How does a nanobody grip a surface where oily and aromatic side chains on helices sit among charged residues, next to a loop with backbone groups to satisfy? That is the problem posed by this site on a putative nucleic acid-binding protein from Chitinophagaceae. Every structure and every effect on binding here is computed, with nothing measured.

The target: MKVFLDINIVLDFLLKRPSFDDEAMDIFKLLYKKEIDGYLSAVSYTQIGYYLQKYVGKPAAKEILRDLNKLFTTVTVDNRVLEEALDSAIKDFDDAVQYASALSVSNLYCIITRDKKDFKSSQIIIQSPKEFINAFNH

The starting nanobody: QVQLQESGGGLVQPGGSLRLSCAASGTSFSLFALGWYRQAPGKERELVASISPLGNTYYAESVEGRFTISRDNVKNTLYLQMNSLKPEDTAMYYCRDFISGSWGQGTQVTVSS

Numbering is sequential along each chain. Every swap is in the binder, and each variant is compared with the parent, the best design so far.

How does P53M, in CDR2, alter the way the binder recognises the target? Predicted recognition worsens sharply. The proline rests against target F13 and L14, while the methionine variant cannot be placed with confidence. The compact ring may both fit this spot and hold the loop in shape.

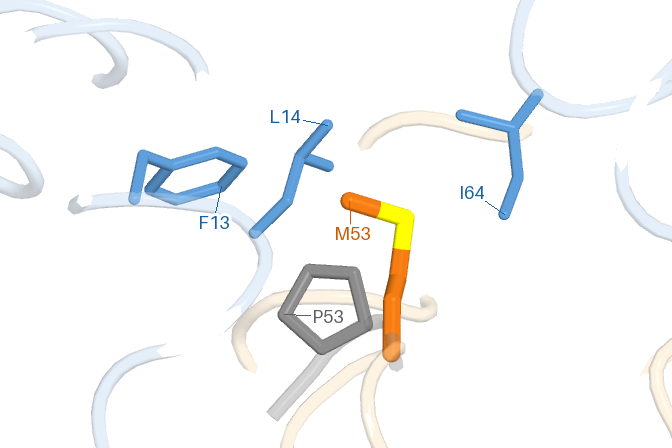
P53M laid onto the parent's pose near target F13, L14 and I64, with the old side chain gray, the new one orange and target residues blue. These views use one predicted model apiece and draw its polar contacts as dashes; the text follows the consensus of the predictions, so the two can differ.

Would L31F/N56L be a gain or a loss for binding? A predicted loss. In CDR1, residue 31 keeps target F13 and D67 but trades L68 for L71. In CDR2, leucine cannot make the hydrogen bond from N56 to the backbone of target L15, and contact with target R17 goes too. Other contacts come and go, and binder L54 loses its backbone bond to target L14. The missing bonds may be the cost, though neither swap can be blamed alone.

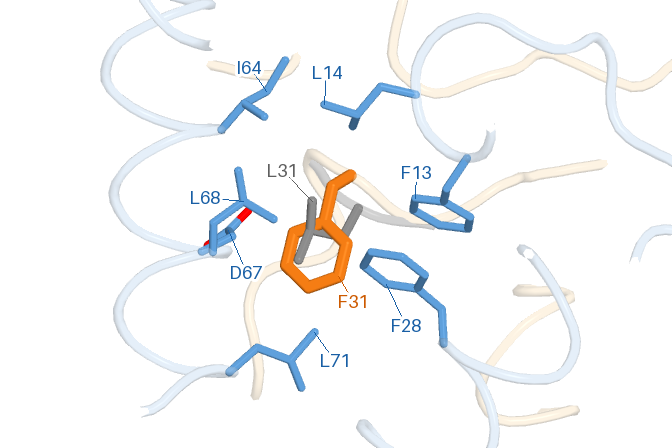
L31F among target F13, I64, D67, L68 and L71.

Does I99L, in CDR3, make the binder stick better? Yes, modelled binding improves, and this becomes the parent. Leucine keeps target F13, F28 and Y32 and lets go of K29, while binder A33 picks up target P18. Moving the branch away from the backbone perhaps seats the side chain better among these aromatic rings.

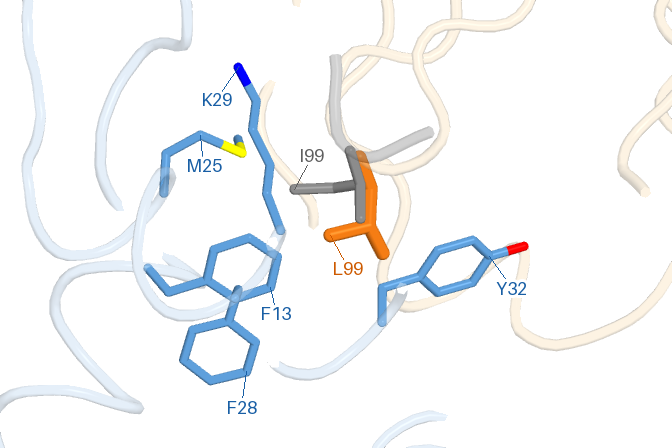
I99L beside target F13, F28, K29 and Y32.

What happens to binding if we go with S100G? It is predicted to weaken. This CDR3 serine lies against target Y32, whereas glycine finds no lasting partner and the binder docks differently. Either the lost contact or a floppier backbone could be responsible.

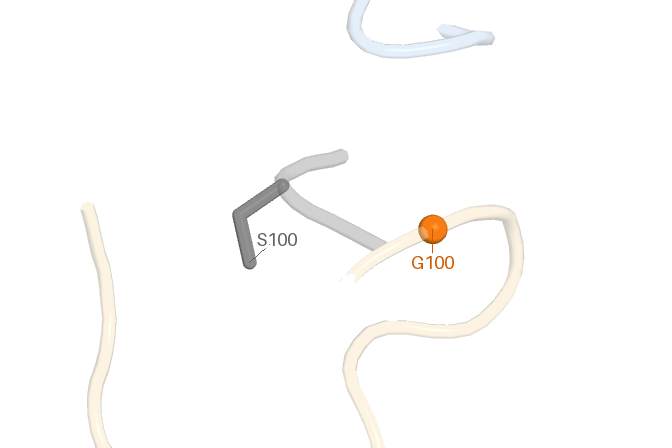
S100G, with the parent laid onto the variant's pose.

How does S28F/F98Y change recognition? It improves in the prediction, and both swaps carry forward. In CDR1, serine meets only target D67, but phenylalanine spreads across Y32, D67, K70 and L71. In CDR3, tyrosine keeps the old ring's contacts with target P18 and M25. The broader CDR1 footprint is a tempting explanation, but the two swaps are not tested apart.

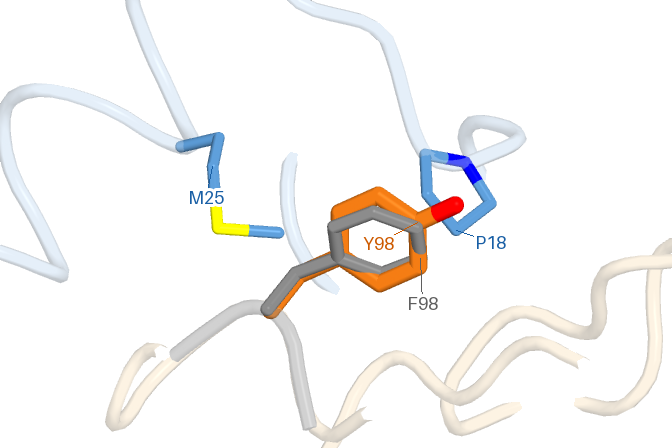
F98Y beside target P18 and M25.

Is F28R/L31I, both in CDR1, a gain or a loss? A loss in computed binding. Arginine exchanges the ring's contacts for salt bridges with target E63 and D67, but also sits near the positive R66 and K70. Residue 31 shifts from target F13 and L68 to I64 and L71, and binder S30 loses its backbone hydrogen bond to target D67. Repulsion and disturbed packing may together outweigh the salt bridges.

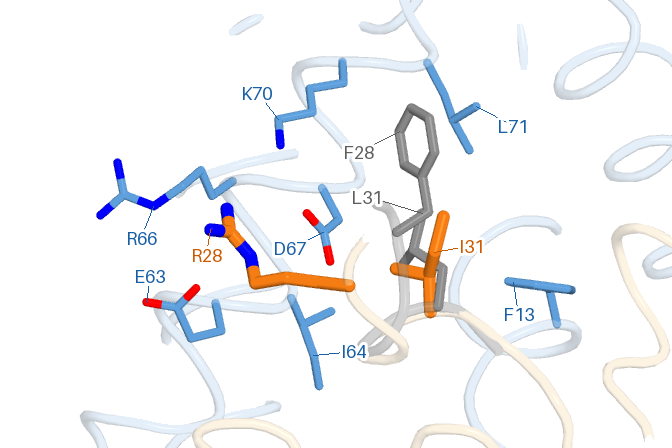
F28R/L31I among target E63, I64, R66, D67, K70 and L71.

Does Y98L help the binder hold on? No, predicted binding gets worse. The CDR3 tyrosine covers target P18 and M25, while leucine ends up at target V56 with the binder in another pose. A flat ring may help hold the parent's arrangement.

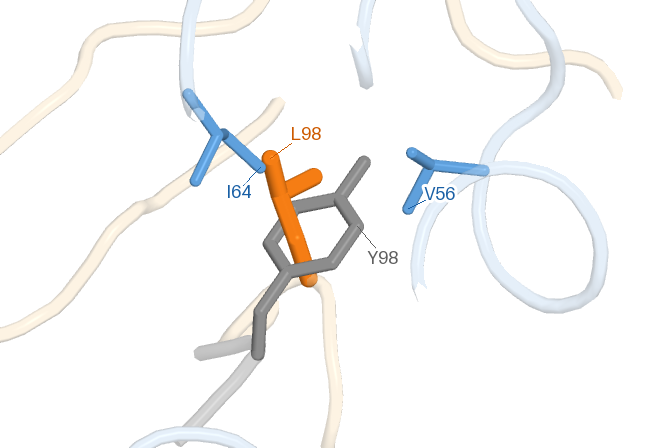
Y98L near target V56 and I64, with the parent laid onto the variant's pose.

What happens with Y98V instead? Predicted binding is roughly unchanged, and the parent stays. Valine also leaves target P18 and M25 for V56 in an altered pose. The contacts do not explain why it fares better than leucine, but they remind us that similar outcomes can come from different ways of docking.

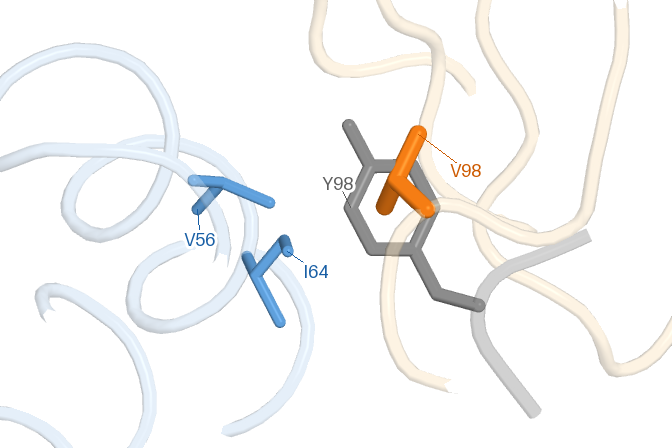
Y98V near target V56 and I64, with the parent laid onto the variant's pose.

How does recognition respond to F29R/S50M? It is predicted to be far worse. In the parent, CDR1's F29 only grazes target D67, and CDR2's S50 sits against target P18. The variant has no reliable placement. Arginine might unsettle a loop that phenylalanine supports, or methionine might crowd the target's proline, and we cannot tell which.

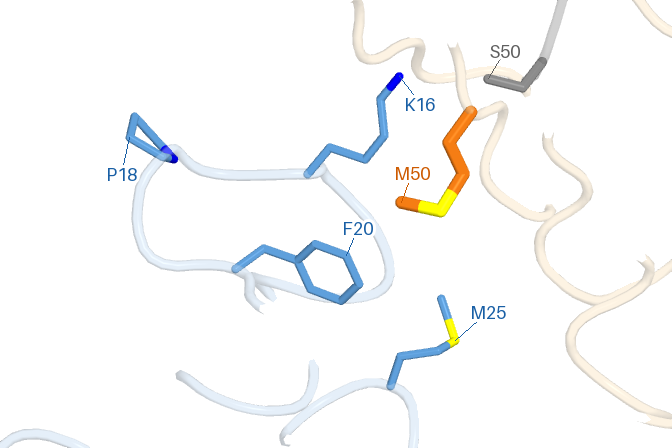
S50M near target K16, P18, F20 and M25.

Would A33P, in CDR1, be a gain or a loss? A predicted gain, giving a new parent. Alanine reaches only target P18, while proline adds F13 and M25. Binder F32 also meets target Y32, and binder L99 reaches target K29. The ring plausibly fills a nonpolar gap while stiffening the loop.

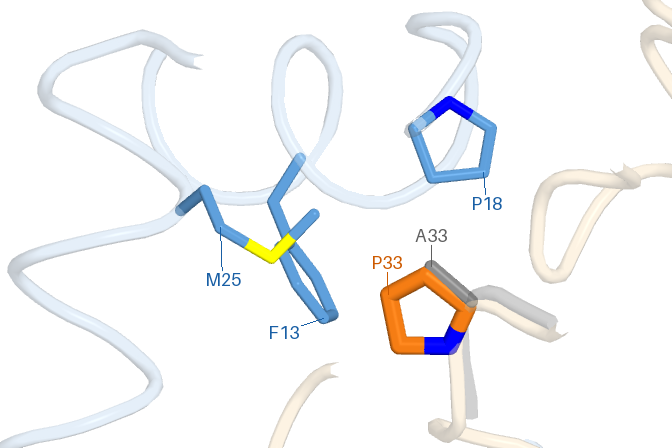
A33P beside target F13, P18 and M25.

Does the neighbouring swap L34A tighten binding? No, it is expected to loosen it. Leucine merely brushes target P18, and alanine makes no stable contact. The larger changes lie elsewhere: binder F32 leaves target Y32 for F13 and F28, both of which binder L99 loses. This suggests that L34 supports the binding loops from within.

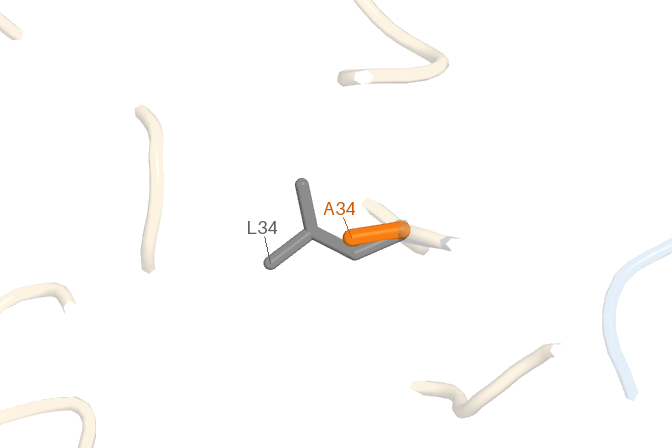
L34A in close-up, with no target residue near enough to draw.

What becomes of binding with L54K, in CDR2? It is predicted to get much weaker. Leucine nestles among target L14, L15, L52 and Y55, its backbone hydrogen-bonded to that of L14. With lysine, no trustworthy pose emerges, probably because burying a charge in so oily a patch is costly.

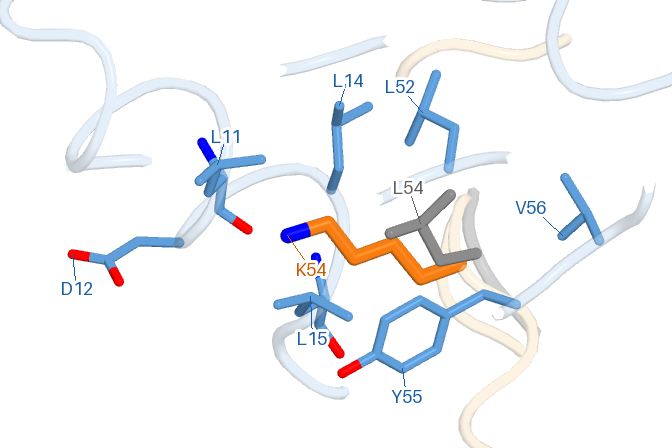
L54K laid onto the parent's pose near target L14, L15, L52 and Y55.

How does S52G, in the same loop, affect recognition? Modelled recognition worsens. Serine hydrogen-bonds to the backbone of target L14 and L15, whereas glycine only skims P18. Binder L54 also loses its backbone bond, and binder Y98 loses target M25. The small hydroxyl seems to keep CDR2 aligned with the target.

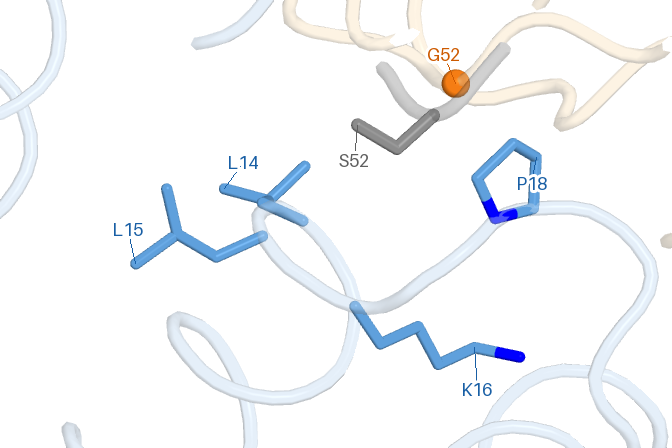
S52G beside target L14, L15, K16 and P18.

Is Y58F a gain or a loss? Neither, as far as predicted binding goes, so the parent keeps its tyrosine. This CDR2 ring moves from target S19 to R17, which suggests that its hydroxyl matters little.

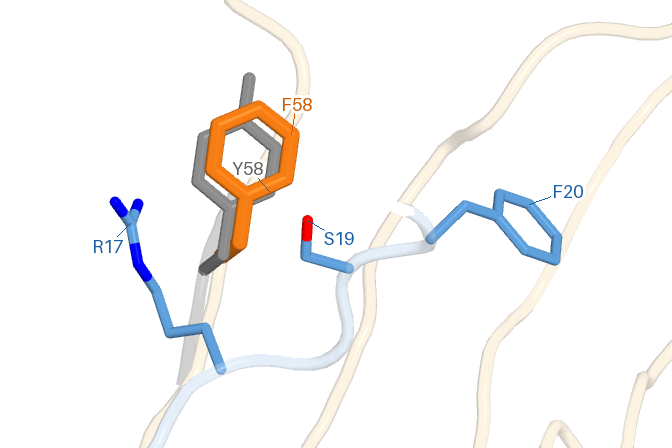
Y58F near target R17, S19 and F20.

Does L54I make the binder stick better? No, computed binding is worse. Isoleucine keeps target L14, L15 and Y55, but loses L52 and the backbone bond to L14. Being nonpolar is apparently not enough here, and branching next to the backbone may spoil both reach and bond geometry.

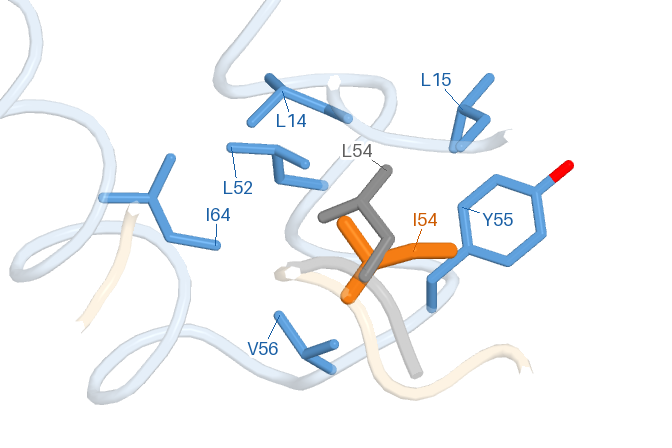
L54I among target L14, L15, L52 and Y55.

What happens if we go with S50R/L99R? Predicted binding falls steeply. In CDR2, R50 keeps target P18, hydrogen-bonds to its backbone and adds F20. In CDR3, R99 keeps target Y32 but gives up F13, F28 and K29, while its neighbours Y98 and S100 lose target P18 and Y32, respectively. A charge probably suits the aromatic patch poorly, though bulk at position 50 may share the blame.

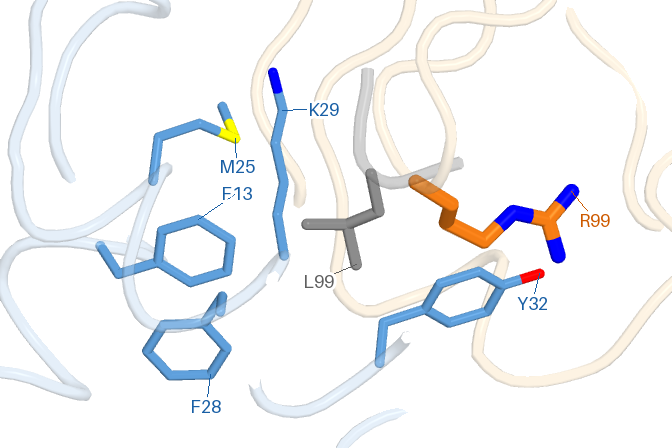
L99R near target F13, F28, K29 and Y32.

The best design overall carries S28F/A33P/F98Y/I99L. It is predicted to bind far better than the starting nanobody, with a confidently modelled interface.

Its sequence: QVQLQESGGGLVQPGGSLRLSCAASGTFFSLFPLGWYRQAPGKERELVASISPLGNTYYAESVEGRFTISRDNVKNTLYLQMNSLKPEDTAMYYCRDYLSGSWGQGTQVTVSS

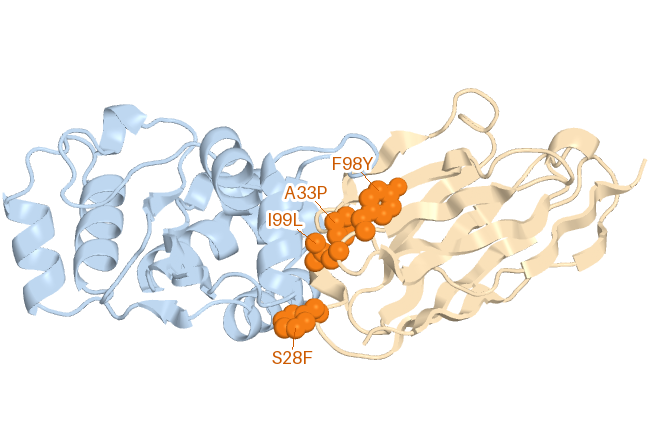
The final complex, with the target pale blue, the binder pale orange and side chains that differ from the start as orange spheres.

So what does this target want from a binder? The predictions favor well-fitted nonpolar side chains over its helices: leucine at 99 against target F13, F28 and Y32, and proline at 33 against target F13, P18 and M25. They also favor, as a pair, phenylalanine at 28 reaching target Y32 and L71 and tyrosine at 98 over target P18 and M25. In CDR2 they prefer S52 bonding to the target's backbone, a compact P53, and L54 in the leucine-rich patch. Binder L34 and S100 look worth keeping, while position 58 accepts either tyrosine or phenylalanine.

The predictions disfavor lysine or isoleucine at 54, methionine at 53, and glycine at 52 or 100. With less certainty, since the swaps come in pairs, they also argue against arginine at 28, 29 or 99, long side chains at 50, and replacing binder L31 or N56.